# Sixteen-letter-free notes on a minibinder for ribosomal protein uL30

The target is large ribosomal subunit protein uL30 from Flavobacteriia bacterium: MLLQLQNKEVFQWIKYSTVKINRMETIKIKQIRSAIKRPADQKATIKALGFRRLNHIVEKEVTPQILGMINKVKHLIIVVD

The starting design is a helical minibinder of 93 residues: SKVDRVFDKVEDHGDDFVDDVEKYARGNDKKKLRLLKKFVNRMKRVFKKYIDSKKKRKKSIRALNRFARLAAKYDKFDDLFTPFESALNKILD

Computed backbone of the complex, before any changes:
Amino acid sequence: MLLQLQNKEVFQWIKYSTVKINRMETIKIKQIRSAIKRPADQKATIKALGFRRLNHIVEKEVTPQILGMINKVKHLIIVVD
Amino acid sequence: SKVDRVFDKVEDHGDDFVDDVEKYARGNDKKKLRLLKKFVNRMKRVFKKYIDSKKKRKKSIRALNRFARLAAKYDKFDDLFTPFESALNKILD
Repeated sequence: MLLQLQNKEVFQWIKYSTVKINRMETIKIKQIRSAIKRPADQKATIKALGFRRLNHIVEKEVTPQILGMINKVKHLIIVVD
Repeated sequence: SKVDRVFDKVEDHGDDFVDDVEKYARGNDKKKLRLLKKFVNRMKRVFKKYIDSKKKRKKSIRALNRFARLAAKYDKFDDLFTPFESALNKILD
């Protein structure tokens, strides 16, 4: 009885994880302005988002943490496609 | 990578340059130009160390000199660093 319930939950988790991976839950962002002169927390946020160079595009999962980071540096980046 | 090191150094030395101008040059054009020359010399050493291609190094120095000419005339450095870094990215890509 208990083992059968755990197996159902595991299968549901696998299906959910597969569907989540295949969904368009990512966002593409591009750094378009220099981070020079910006406060240290904004510079750290740019690096944490994975930007290495101006005009490069990174793809990130849409999570509350990523959205908060994007909002912090929204004046330095744009959303692309 | 060596290219990533170049951009790390642009940020580090660029921040130092802007901070030094704001703190020490307060409308003093001679002091500003001295600080700008210091930044340019630092970046030339970075290009020599981390840019292996002589052709790309020469192009990067030309971009640096364009930045320096504009920075000598204008104080809005964030408007100048964006096109400078964009040019370096195209050169080193």

The site on the target is mostly loop and rich in positive charge. One stretch supplies Arg33, Ser34, Ile36 and Lys37, and another supplies Arg52, Arg53 and Leu54, leading into Asn55 and His56 on a strand. Lys43 and Lys47 sit on a helix.

The binder meets this surface with its first and fourth helices. On helix 1, Asp4 pairs with the target's Arg52, Glu11 and Asp15 with Lys43, and Glu22 with Lys37, while Val3 and Phe7 lie against Arg53. Helix 4 runs past the target's Arg33, Ser34, Ile36, Leu54 and Asn55, and the binder's last residue, Asp93, reaches Arg53.

Every structure and outcome here is a computed prediction, not a laboratory measurement. Each candidate carries substitutions in the binder and is compared with the working design, meaning the best one so far.

1. Engineered into the starting design, Arg34→Lys is predicted to preserve binding. This position is on the binder's helix 2, where neither side chain keeps up any contact with the target. Trading one long, positive residue for another away from the interface presumably changes little that the target can sense. The starting design remains the working design.

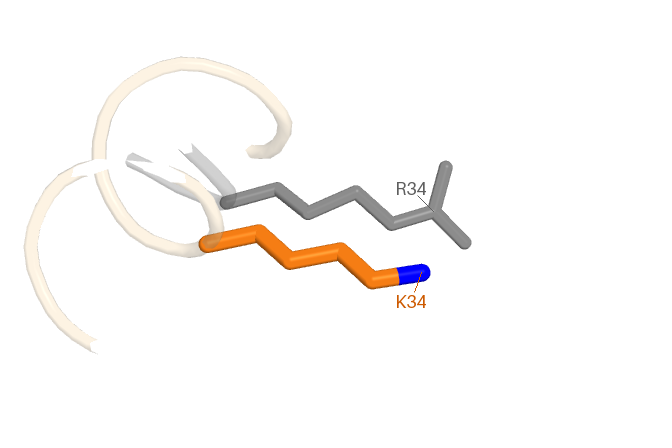
Arg34→Lys, with no target residue near enough to draw; in the close-ups, the old side chain is gray, the new one orange and target residues blue. These views use one predicted model apiece and draw its polar contacts as dashes; the text counts only contacts that most of the models share.

2. The predicted effect of Asn89→Thr on binding is strongly favorable. On helix 4, the asparagine rests against the target's Arg53 and hydrogen-bonds to the backbone of Leu54, and threonine does the same. The gains appear nearby: the binder's Glu85 now packs against the target's Ser34, and Asp93 both touches and hydrogen-bonds to His56. A plausible reading is that the compact threonine keeps the backbone bond while letting this end of the binder settle more snugly. Thr89 joins the working design.

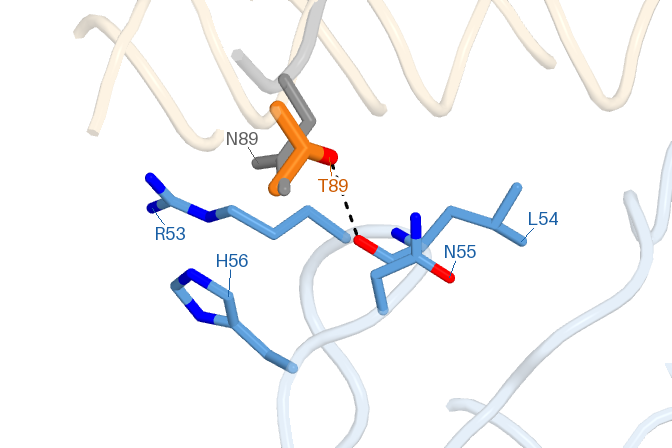
Asn89→Thr beside the target's Arg53, Leu54, Asn55 and His56.

3. The Phe7→Met + Phe81→Tyr variant is expected to bind far less tightly than the working design. Phe7 on helix 1 lies against the target's Arg53, and Phe81 on helix 4 covers Ile36. With both replaced, the binder has no reliable placement, so there are no new contacts to read. Methionine gives up a flat ring, and tyrosine brings a polar hydroxyl to a greasy contact. Either could be responsible, and both phenylalanines stay.

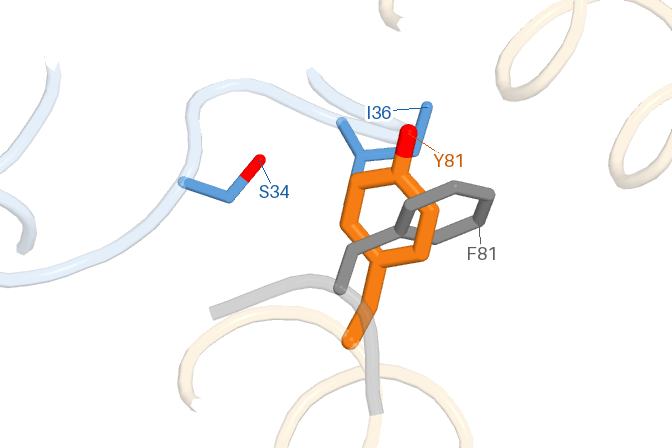
Phe81→Tyr, one of this candidate's substitutions, near the target's Ser34 and Ile36.

4. Introducing Phe77→Tyr sharply loosens predicted binding. Phe77 is on helix 4 but has no lasting contact with the target, and yet the variant cannot be positioned with confidence. The contacts do not explain this. The ring may support the binder's own core, where a hydroxyl could be awkward to bury, but that is conjecture. Phe77 is kept.

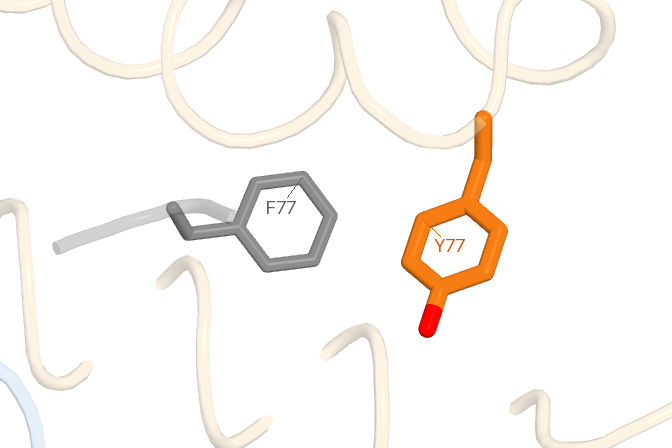
Phe77→Tyr, with the variant laid onto the earlier design's pose and no target residue in drawing range.

5. For Glu85→Tyr, the computed effect on binding is strongly unfavorable. From helix 4, Glu85 hydrogen-bonds to the target's Ser34 and fits against both Ser34 and Leu54, linking the two loop stretches. The tyrosine variant finds no dependable binding arrangement. Tyrosine can form hydrogen bonds too, but its rigid ring probably cannot put the hydroxyl where the carboxylate sat. The glutamate stays.

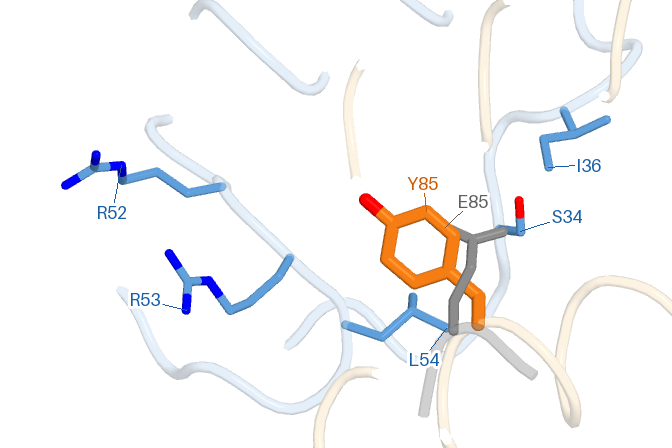
Glu85→Tyr among the target's Ser34, Ile36, Arg52, Arg53 and Leu54.

6. The complex with the Glu11→Ile + Glu85→Gln variant is predicted to be much weaker. Glu11 on helix 1 forms a salt bridge with the target's Lys43 and also leans on that lysine and Ile36. Isoleucine cannot make the bridge, while glutamine at position 85 keeps the shape of the Ser34 partner but drops its charge. The variant's placement is uncertain, and the loss cannot be assigned to either substitution alone. Neither is carried forward.

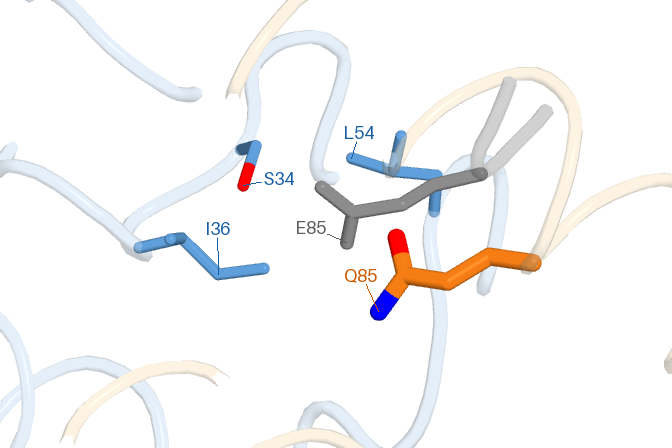
Glu85→Gln, shown from this pair, with the target's Ser34, Ile36 and Leu54.

7. Built into the working design, Gly14→Ala + Glu22→Met greatly weakens modelled binding. Both positions are on helix 1, where Gly14 just grazes the target's Ile36 and Glu22 pairs with Lys37. No convincing complex emerges for the variant. Alanine usually suits a helix, but its methyl group might crowd Ile36, and methionine offers the lysine no countercharge. The two effects cannot be separated, and the working design is unchanged.

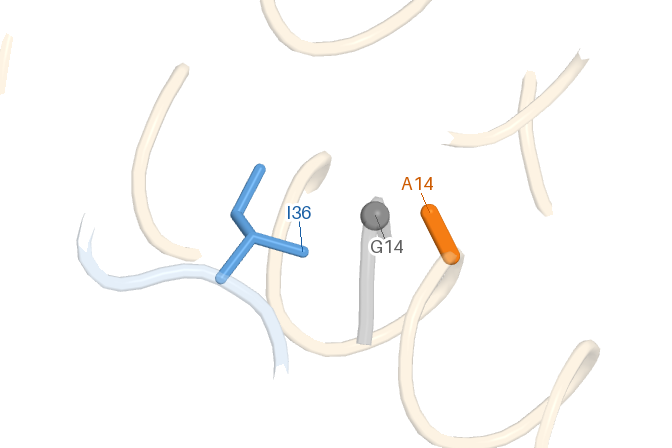
Gly14→Ala next to the target's Ile36, with the variant laid onto the earlier design's pose.

8. The predicted effect of Glu22→Asp + Asp79→Lys is a large loss of binding. Before the change, Glu22 reaches the target's Lys37, and Asp79 on helix 4 only brushes Arg33. Afterward, the binder has no trustworthy position. Aspartate keeps the charge but may be too short for Lys37, and a lysine near Arg33 could be repelled. Glu22 has now been replaced in two much weaker candidates, though never by itself, so its importance is only suggested. Both acids are retained.

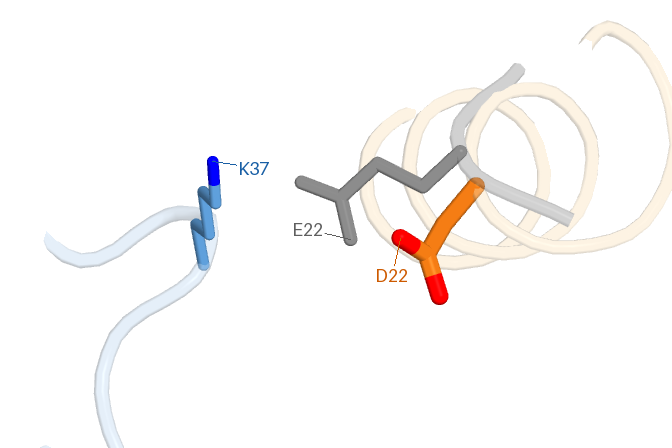
Glu22→Asp near the target's Lys37, with the variant overlaid on the earlier design's pose.

9. The Ser86→Ala variant is expected to bind about as tightly as the working design. The serine, on helix 4, hydrogen-bonds to the target's Asn55, whereas alanine makes only glancing contact with Leu54 and Asn55. That bond apparently adds little, perhaps because water can satisfy the same groups. With nothing gained, Ser86 stays.

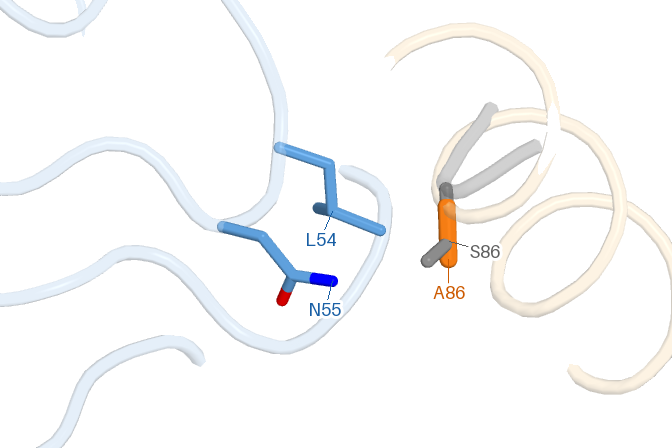
Ser86→Ala beside the target's Leu54 and Asn55.

10. Placed in the working design, Thr89→Trp is predicted to loosen binding severely. Tryptophan packs against the target's Arg53 and Asn55 but loses threonine's hydrogen bond to the Leu54 backbone. Other contacts go with it: the binder's Val3 leaves Arg53, Thr82 no longer rests on Leu54, and Asp93 loses its bond to His56. The bulky ring seems to prop the surfaces apart, which would fit a position that prefers something small and polar. Thr89 remains.

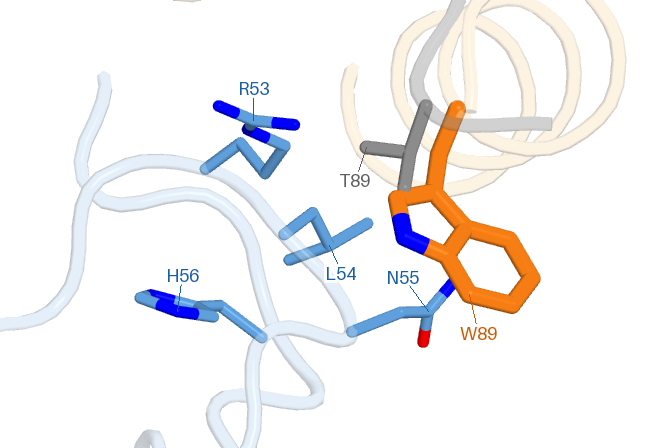
Thr89→Trp against the target's Arg53, Leu54, Asn55 and His56.

11. For Ser86→Leu, the computed effect on binding is essentially nil. Leucine trades the hydrogen bond to the target's Asn55 for packing against Leu54 and Asn55. Over on helix 1, the binder's Asp15 gains contact with Ile36, while Asp4 stops packing on Arg52. Taken with the alanine result, this suggests that position 86 tolerates different sizes and does not need a hydroxyl. The working design keeps its serine.

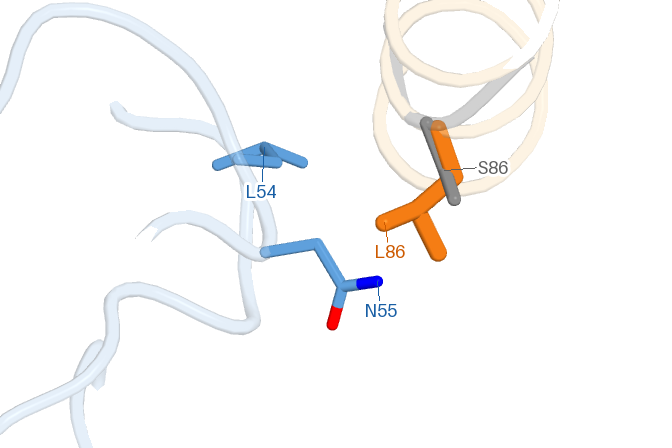
Ser86→Leu alongside the target's Leu54 and Asn55.

12. The complex with the Phe7→Glu variant is modelled as far weaker. A glutamate near the target's Arg53 might look like a ready salt bridge, but without the phenylalanine that lay against that arginine, the binder cannot be placed reliably. Arginine has a flat charged group and a hydrocarbon stem, both good partners for an aromatic ring. Losing that ring is the likely problem, and it may also have contributed in candidate 3. Phe7 is kept.

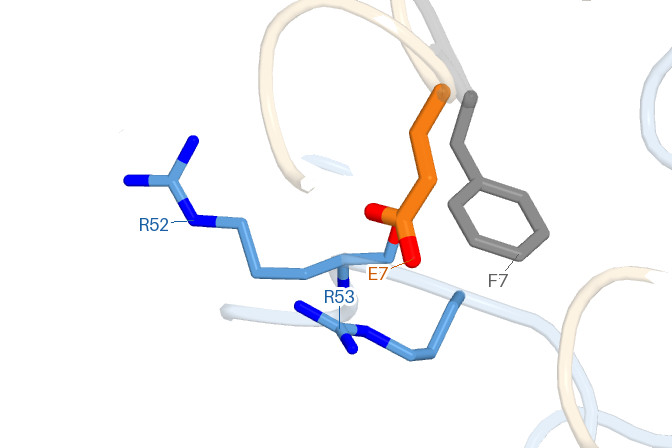
Phe7→Glu near the target's Arg52 and Arg53, with the variant laid onto the earlier design's pose.

13. Engineered into the working design, Asp29→Lys + Asp52→Ser tightens predicted binding. The binder's position 29 is on helix 2 and its position 52 is in a loop, and neither makes steady contact with the target before or after. The contacts therefore offer no explanation. Simple charge attraction is also unlikely, since the binder becomes more positive while facing a positive site. An effect on the binder's own fold is possible. Neither substitution can be credited alone, and both enter the working design.

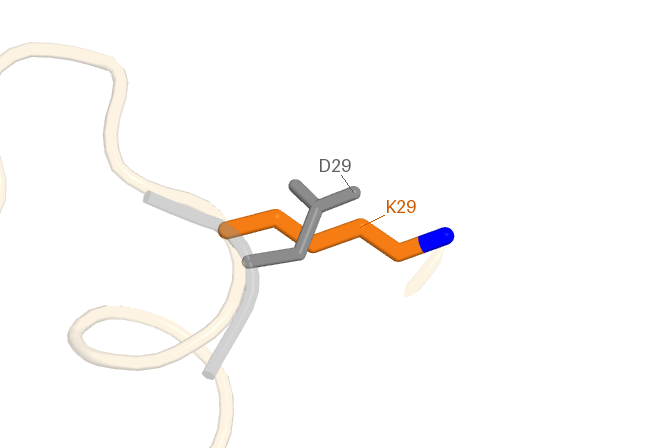
Asp29→Lys, one of the pair, with no target residue close enough to draw.

14. The predicted effect of Arg26→Pro + Lys31→Leu on binding is about neutral. Position 26 in a binder loop and position 31 on helix 2 stay clear of the target with either set of side chains. The binder's Glu11 does lose its salt bridge to the target's Lys43, so that bridge may be dispensable, at least in this variant. The pair is not adopted.

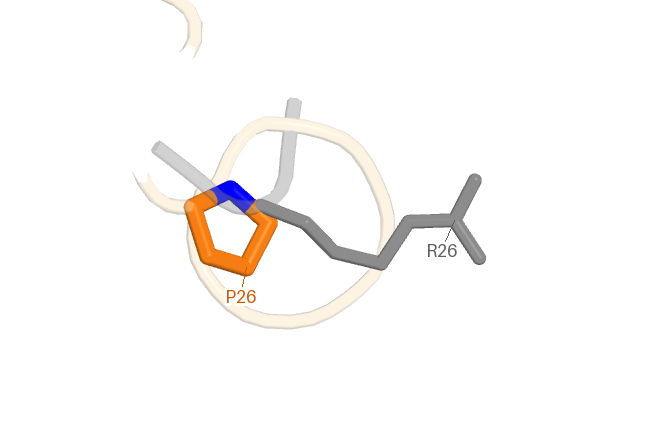
Arg26→Pro, with no target residue within drawing distance.

15. The Glu85→Ala variant is expected to bind much less tightly than the working design. Alanine still touches the target's Leu54, but the hydrogen bond to Ser34 is gone. This is the clearest evidence on position 85, because the substitution comes alone and the complex can still be read. With the tyrosine and the paired glutamine results, it points to a need for glutamate's reach and hydrogen bonding, and possibly its charge. Glu85 stays.

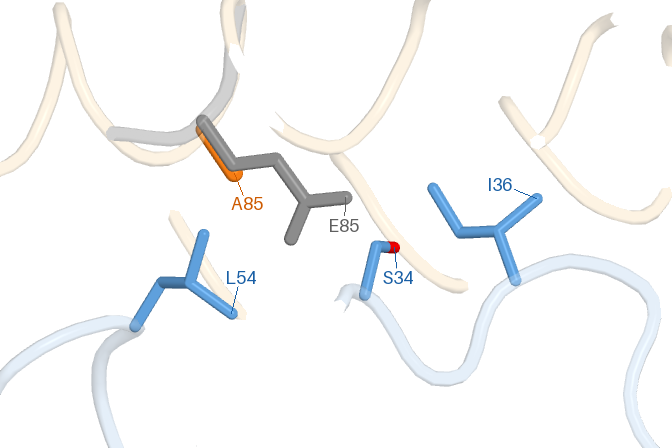
Glu85→Ala with the target's Ser34, Ile36 and Leu54.

16. Added to the working design, Lys90→Asp is predicted to leave binding about the same. Although it sits next to Thr89 on helix 4, position 90 does not engage the target as either lysine or aspartate. Extra negative charge seems to bring no benefit without a partner to pair with. Lys90 is retained.

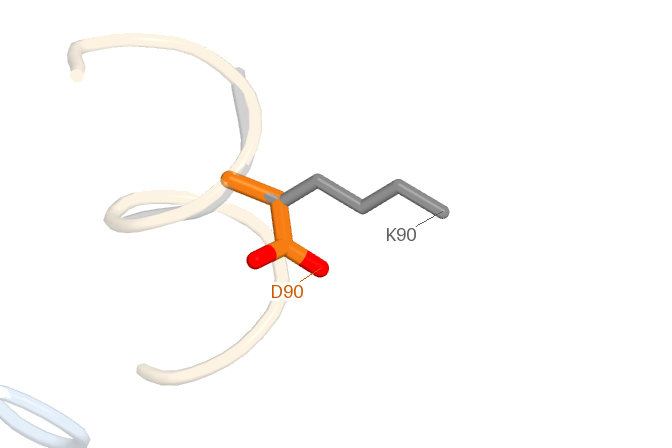
Lys90→Asp, with no target residue near enough to be shown.

The best design overall is candidate 13, which carries Asn89→Thr + Asp29→Lys + Asp52→Ser. It is predicted to bind far better than the start, with a confidently modelled interface.

Its sequence is: SKVDRVFDKVEDHGDDFVDDVEKYARGNKKKKLRLLKKFVNRMKRVFKKYISSKKKRKKSIRALNRFARLAAKYDKFDDLFTPFESALTKILD

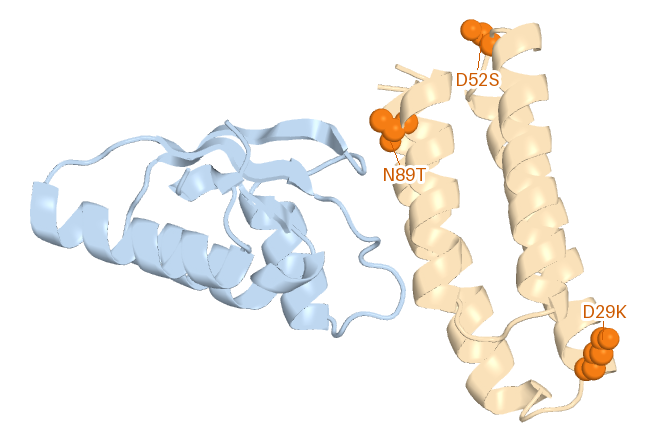
The final complex, with the target in pale blue, the binder in pale orange and the side chains that differ from the start as orange spheres.

For this target, the predictions favor a binder that grips the two loop stretches with well-placed polar groups and aromatic packing. The strongest evidence is for glutamate at binder position 85, bonding to the target's Ser34; a compact threonine at 89, bonding to the Leu54 backbone; and phenylalanine at 7, lying against Arg53. Phe81 on the target's Ile36 and the small Gly14 nearby look worth keeping, though each was changed only in a pair.

Around these positions, the final model matches binder acids to the target's basic residues: Asp4 and Asp93 to Arg53, Glu11 to Lys43 and Lys47, Asp15 to Lys43, Glu22 to Lys37, and Asp79 to Arg33. Asp93 also bonds to His56, and Thr82 to the Ser34 backbone. None of these residues was tested alone.

The predictions argue against bulk at binder position 89, replacing Glu85, swapping the ring at 7 for an acid, and adding a hydroxyl to Phe77. Positions 86 and 90 leave room for variation. Away from the interface, Lys29 and Ser52 are favored together, for reasons the contacts do not reveal.